# Swapping side chains on a minibinder for a Cytophagales nuclear pore complex subunit

A tyrosine stands out on this target, a Cytophagales protein annotated as a nuclear pore complex subunit. Several side chains of the 82-residue starting minibinder gather around it, with acidic residues and a patch of leucine and phenylalanine nearby. All structures and binding outcomes here are computed, not measured.

Target sequence: MYTAKGTESSPEIHLDFQKGLFRISGKSIPENPWEVYQPILDHLAEYQKAPISDTILEIELEFFNTSSSKMLLDIINELEKIHAANKSNVLIKWMYNDEDMMEVGEDFKYLLSVPFELINVS

Starting binder: MTEEEKKLVKYLKEKDERIRKALVRAYARRRDSGDDEEELRRRVVRFLRRFLSDDDELYEIIEEMADDDDEDFDEFAEALEQ

In silico complex, binder last:
């Protein structure tokens, strides 16, 4: 399992590889996005070798900046590769509590090929 | 297409295959489903803003695309596929 505590500028992160349950939540405007997100990509590089049958990524961000969005897209792409290779049933859960984040999730769901579910948590 | 739009196409083809594929797929889906072209245009512009707005030159190109009512996204989509 990998965890990182959230701050006012960086998200809380939980990666449970035995359950295939990953969660990124909070706020993401880090000065160094690689320090925040690269550990996730490194762990996914190992996970993809022998993923469990069902993989869920929960994203519940209040807001995030452009550099965070690029890192998030990298993470989603790695999961899409696992899904496309039939190594795991992947689902992205986009959890939102306002219209701005709902709209972002709708655009991502429309434009990305990985299974994508929008969840209102307000 | 404008010179700025050609620059965006070149950038996407050379530097961001993920975004290029997403846009190509979205335009193909519009043709299959008959989705509203204006709604697709808005989603594409918002998507590009989300990922490319930290580059001042790309940001200006994206905003010009957003403001141009005569923009032909079919020509843009064809350029991305080639």
């Amino acid at each position: 399992m990998y965890t990182a505590k959230g701050t006012e500028s960086s998200p809380e992160i939980h990666l449970d590889f035995q359950k295939g349950l990953f969660r990124i939540s909070g706020k993401s405007i880090p000065e160094n996005p690689w320090e925040v997100y690269q550990p996730i990509l490194d762990h996914l590089a190992e996970y993809q070798k022998a993923p469990i049958s069902d993989t869920i990524l929960e994203i519940e961000l209040e807001f995030f900046n452009t550099s965070s969005s690029k890192m998030l897209l990298d993470i989603i792409n790695e999961l899409e590769k696992i899904h496309a290779a039939n190594k795991s049933n992947v689902l992205i859960k986009w959890m939102y509590n306002d219209e701005d984040m709902m709209e972002v999730g709708e655009d991502f769901k429309y434009l990305l090929s990985v299974p994508f579910e929008l969840i209102n948590v307000s | 297409m404008t010179e700025e739009e050609k620059k965006l196409v070149k950038y996407l083809k050379e530097k961001d295959e993920r975004i290029r594929k997403a846009l190509v797929r979205a335009y193909a889906r519009r043709r299959d489903s008959g989705d509203d072209e204006e709604e697709l245009r808005r989603r594409v512009v918002r998507f590009l803003r989300r990922f490319l707005s930290d580059d001042d030159e790309l940001y200006e190109i994206i905003e010009e695309m957003a403001d141009d009512d005569d923009e032909d996204f079919d020509e843009f989509a064809e350029a991305l596929e080639q």

The binder meets the target through helices 2 and 3 and adjoining loops. Each trial modifies the template, meaning the best design so far. Residues belong to the binder unless marked as the target's.

## Trial 1: I19E/D35R/F47L

I19E/D35R/F47L is strongly disfavored by the calculation. In the template, F47 rests against target F108, L111 and L112, loop residue D35 hydrogen-bonds to target Y110, and I19 grazes target L73. The variant cannot be placed reliably. Reduced hydrophobic cover, a lost hydrogen bond or a charge beside leucine could each contribute.

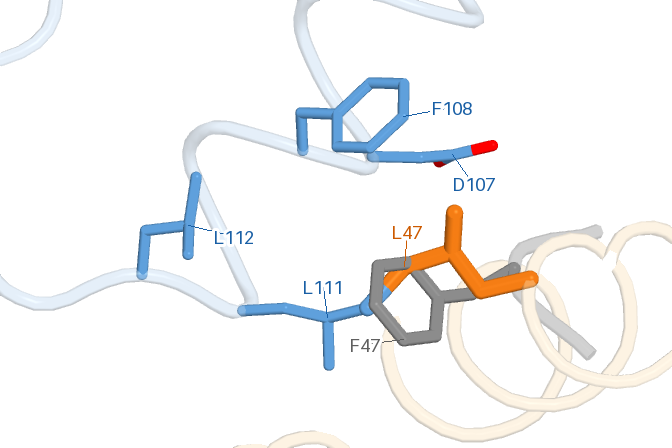
F47L beside target F108, L111 and L112, with the old side chain gray, the new one orange and target residues blue. The close-ups each come from a single predicted structure, whose polar contacts are dashed; the text goes by what most predictions agree on, which may be fewer bonds.

## Trial 2: R43I/R46Y

R43I/R46Y is expected to reduce affinity sharply. Both helix 3 arginines form salt bridges with target D107, and R46 also pairs with target E103. No dependable bound arrangement emerges without them, plausibly because this acidic patch loses its charged partners.

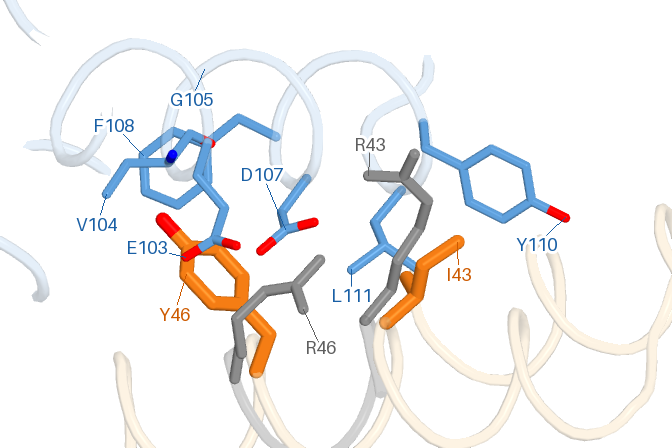
R43I/R46Y overlaid on the template's pose, near target E103, D107 and Y110.

## Trial 3: A26S/R46M/L52F

A26S/R46M/L52F is computed to be unfavorable. S26 only brushes target Y110, where alanine packed, and neither M46 nor F52 holds a lasting contact. The D35 hydrogen bond also goes. Losing R46's salt bridges is a reasonable suspect, though the swaps are not separated.

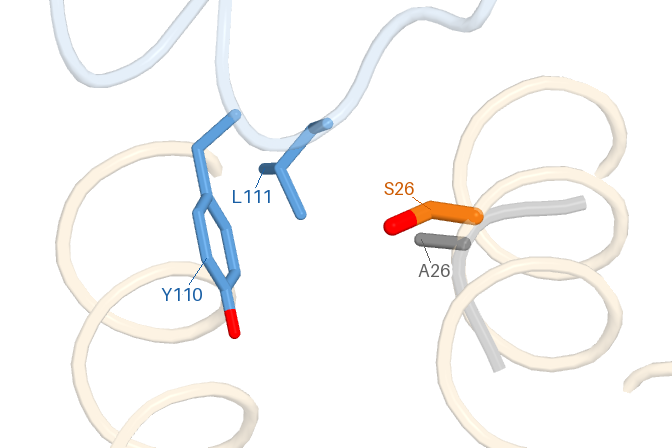
A26S near target Y110 and L111, with the old binder overlaid on the new pose.

## Trial 4: A22K/F51Q

A22K/F51Q is favored by the calculation and becomes the template. On helix 2, A22 touched target L111; the longer lysine lies along target L73 and L112 and forms a salt bridge with target E80. Q51 gives up phenylalanine's packing against target K70 and F108 but hydrogen-bonds to the side chain and backbone of target S69. Either new polar pairing could explain the gain.

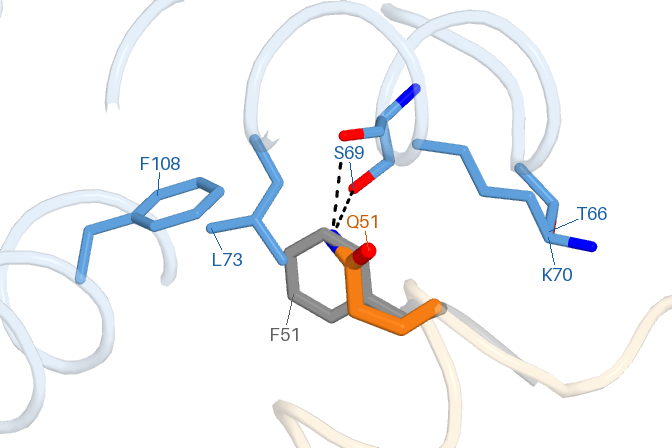
F51Q among target S69, K70, L73 and F108.

## Trial 5: R18L/Y27W/L40F

R18L/Y27W/L40F is expected to enhance affinity, and all three swaps carry forward. L18 surrenders a salt bridge to target D74 and sits against target L73 and N77. F40, like the leucine before it, meets target Y110, while W27 stays off the interface. L23 and A26 gain contact with target L111, so closer nonpolar packing may outweigh the lost charge pair.

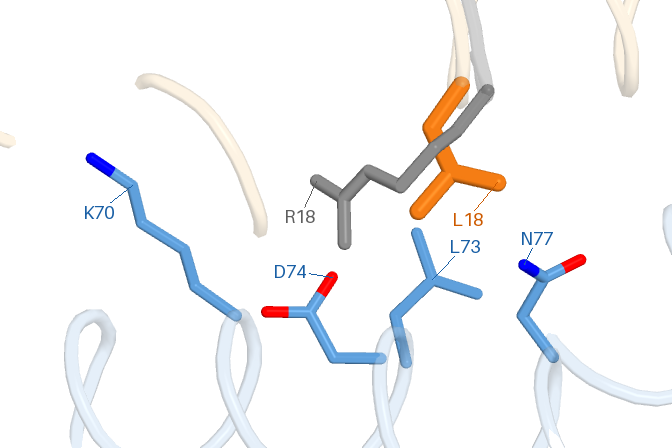
R18L beside target L73, D74 and N77.

## Trial 6: R43H

R43H is computed to be favorable and joins the template. Arginine formed salt bridges with target E106 and D107. Histidine packs against the first, hydrogen-bonds to the second and stays against target Y110. R46 meanwhile picks up a salt bridge to target E106. A compact polar ring apparently suits this spot between acids and an aromatic.

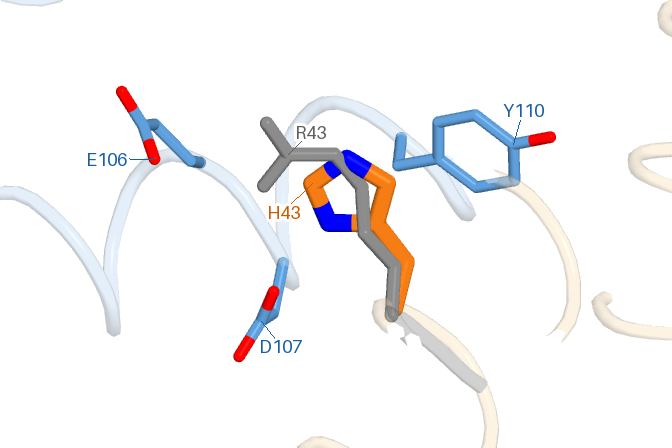
R43H with target E106, D107 and Y110.

## Trial 7: F47K

With F47K, affinity is expected to fall steeply. The phenylalanine lies against target L73, D107, F108 and L111, and the lysine variant has no trustworthy placement. Putting a charge in this largely greasy center probably costs both packing and hydration.

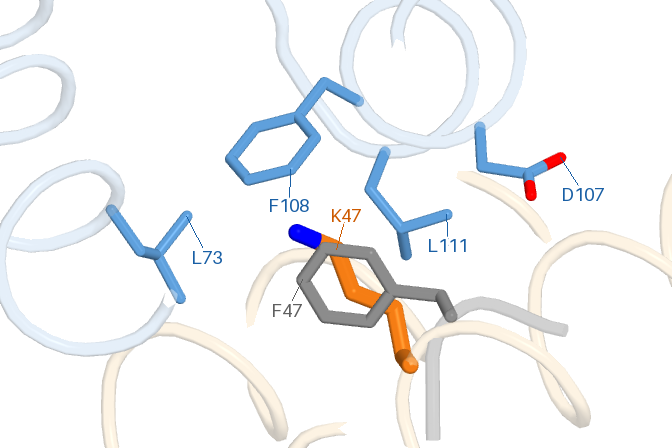
F47K overlaid on the template's pose, amid target L73, D107, F108 and L111.

## Trial 8: H43M/R50W

H43M/R50W is computed to be highly unfavorable. M43 touches target D107, Y110 and L111 but lacks histidine's hydrogen bond. W50 packs against target F64, M101 and V104, without arginine's links to target T66 and D107. Target D107 thus loses polar partners at both positions, which added packing may not repay.

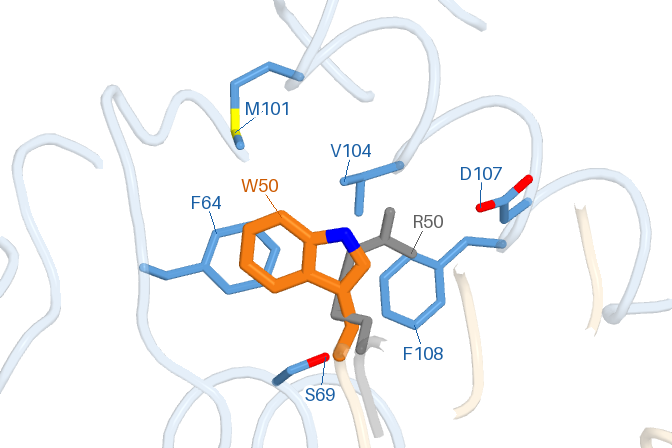
R50W near target F64, M101, V104 and D107.

## Trial 9: K22I

K22I leaves predicted affinity about the same, so the template keeps lysine. Isoleucine retains contact with target L111 and L112 but drops the bonds to target N77 and E80. Those polar links appear dispensable when a nonpolar side chain covers the leucines.

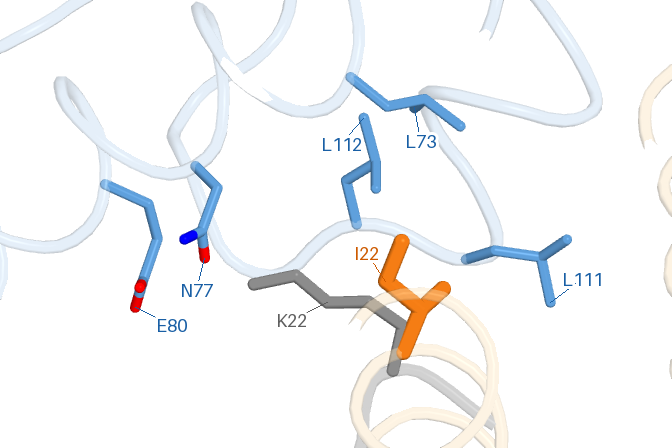
K22I beside target N77, E80, L111 and L112.

## Trial 10: R25K/R29K/E39A

R25K/R29K/E39A is computed to be neutral and is not kept. R29's hydrogen bonds to target S113 and the backbone of target Y110 and L112 disappear. Previously unengaged position 25 now bonds to target S113, perhaps compensating. Position 39 skims target Y110 either way.

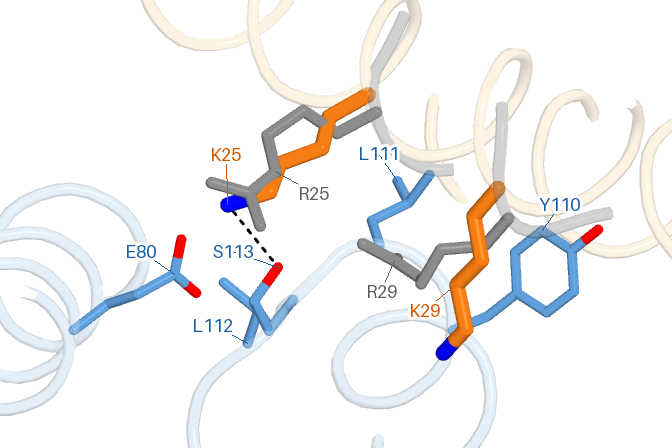
R25K/R29K near target Y110, L112 and S113.

## Trial 11: L18P/L23F/S53R

L18P/L23F/S53R is heavily disfavored by the calculation. Position 18 loses its packing against target L73, D74 and N77, F23 scarcely reaches target L111, and R53 loses serine's hydrogen bond to target T66. Proline may also distort helix 2, since it lacks a backbone NH.

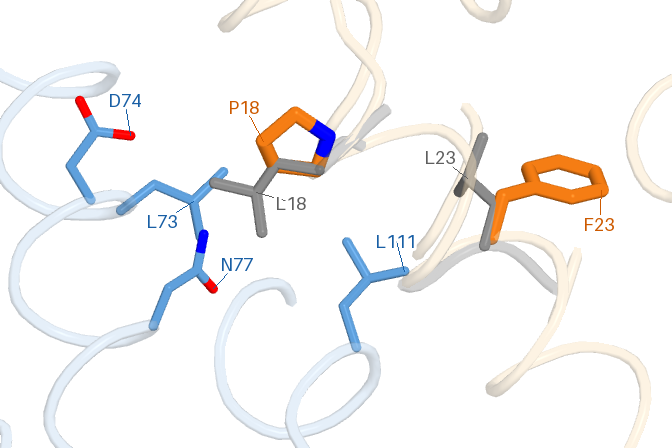
L18P/L23F with target L73, D74, N77 and L111.

## Trial 12: R50I

R50I makes little difference to the calculation, and the template stands. Arginine touched target F64, S69, T66, V104 and D107; isoleucine keeps only V104. R46 also loses target E103. The contacts do not explain why so much loss is tolerated.

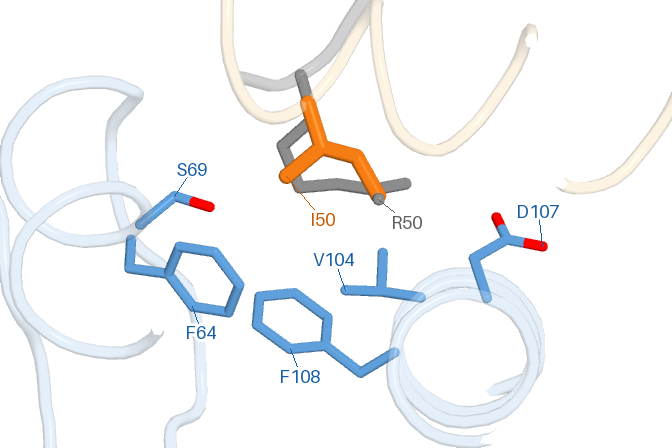
R50I near target F64, S69, V104 and D107.

## Trial 13: L18V/R29V/E39R

For L18V/R29V/E39R, expected affinity is essentially unchanged, and nothing carries forward. The smaller V18 still meets target L73 and N77, and R39 now leans on target Y110. V29 forfeits arginine's hydrogen bonds, again suggesting that they are replaceable.

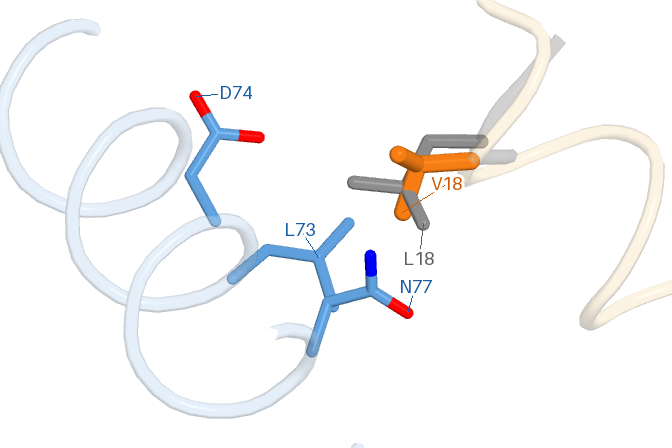
L18V beside target L73, D74 and N77.

## Trial 14: R30S/E37L/E39V

R30S/E37L/E39V is favored by the calculation and becomes the template. Positions 30 and 39 only graze target Y110 before and after, and position 37 has no stable target contact. Elsewhere, D35 regains its hydrogen bond to target Y110, and R50 trades its salt bridge with target D107 for a bond to the backbone of target F64. The benefit may be indirect, through how the helices and intervening loop settle.

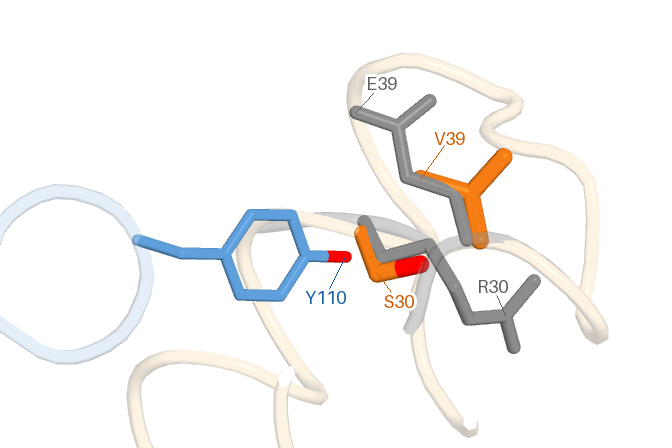
R30S/E39V near target Y110.

## Trial 15: H43V/R50F/L52E

H43V/R50F/L52E is expected to reduce affinity greatly. V43 packs against target D107 without histidine's hydrogen bond. F50 meets target S69 and F108 but loses the bonds to target F64 and T66. E52 gains contacts with target T66 and S67. As in trial 8, a nonpolar 43 accompanies an aromatic 50, and either could be responsible.

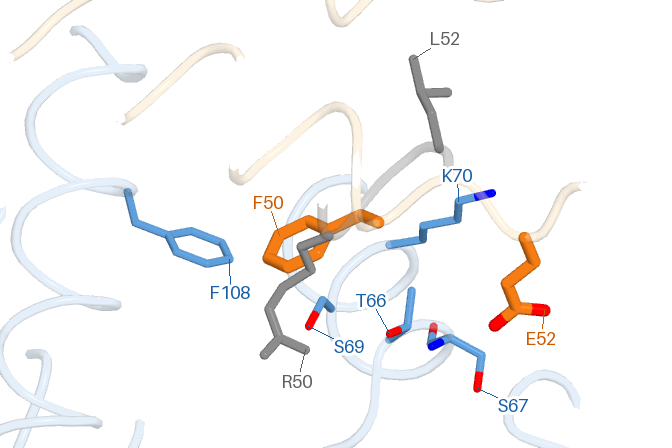
R50F/L52E near target T66, S67, S69 and F108, with the old binder overlaid on the new pose.

## Trial 16: L23Q/R46Y/S53N

L23Q/R46Y/S53N is computed to be very unfavorable. In the template, L23 covers target L111, R46 pairs with target E103 and D107, and S53 bonds to target T66. The variant's position is too uncertain to assign contacts, but the result fits the earlier setbacks involving R46.

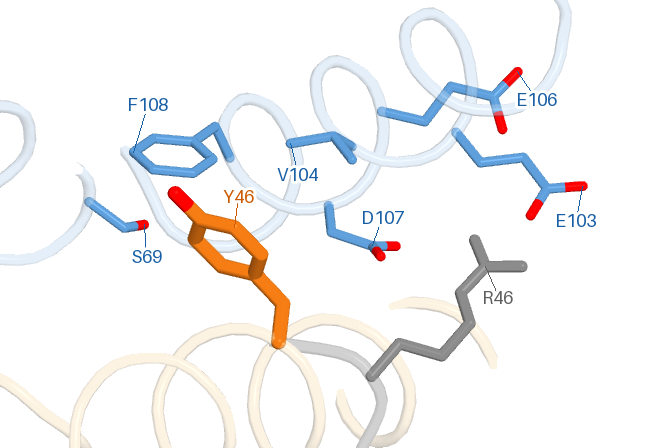
R46Y overlaid on the template's pose, near target E103, E106 and D107.

## Trial 17: V9A/S30A/R50I

V9A/S30A/R50I is neither favored nor disfavored, leaving the template as it is. Position 9, on helix 1, makes no lasting target contact, and A30 skims target Y110 as serine did. I50 again keeps only target V104, reinforcing the idea that arginine is optional here.

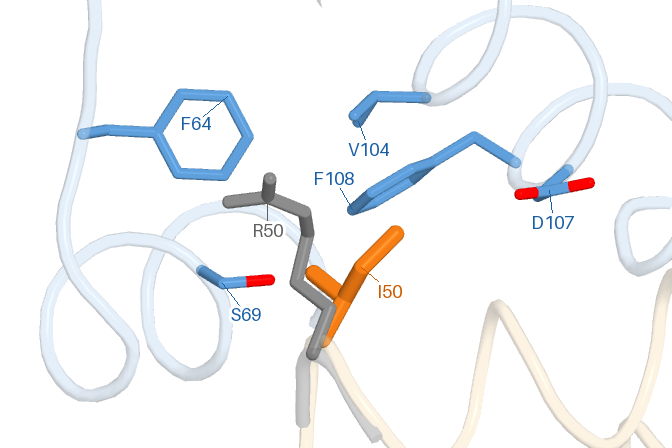
R50I beside target F64, S69 and V104.

## The resulting design

The best design comes from trial 14 and carries R18L/A22K/Y27W/R30S/E37L/E39V/L40F/R43H/F51Q. The calculation strongly favors it over the start.

Final binder: MTEEEKKLVKYLKEKDELIRKKLVRAWARSRDSGDDLEVFRRHVVRFLRRQLSDDDELYEIIEEMADDDDEDFDEFAEALEQ

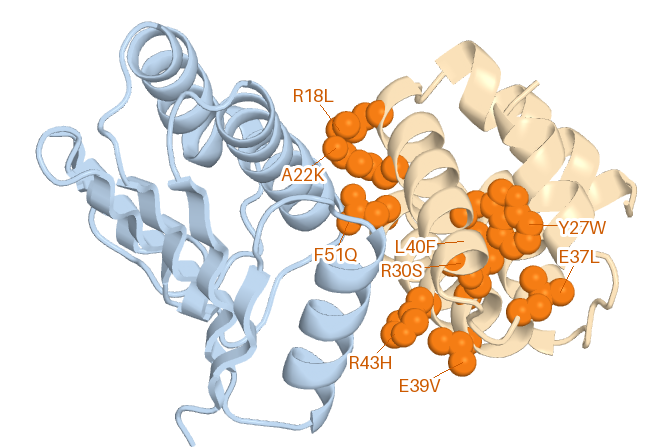
The final complex, with the target pale blue, the binder pale orange and side chains that differ from the start as orange spheres.

## What this target wants from a binder

The predictions favor a hydrophobic center with polar partners around it. F47 covers target L73, F108 and L111, supported by aliphatic residues at 18 and 23. A26, F40 and the hydrogen-bonding D35 surround target Y110.

Facing the target's acidic patch, histidine is preferred to arginine at 43. Arginine looks worth keeping at 46, since every variant replacing it is disfavored, although each also carries other swaps. At the rim, Q51, S53 and D54 supply polar partners for target S69, T66 and K70, respectively.

There is latitude at 22 (lysine or isoleucine), at 50 (arginine or isoleucine) and at 29. The clearest thing to avoid is lysine at 47. On evidence from combined swaps only, the predictions also discourage proline at 18 and pairing a nonpolar 43 with an aromatic 50.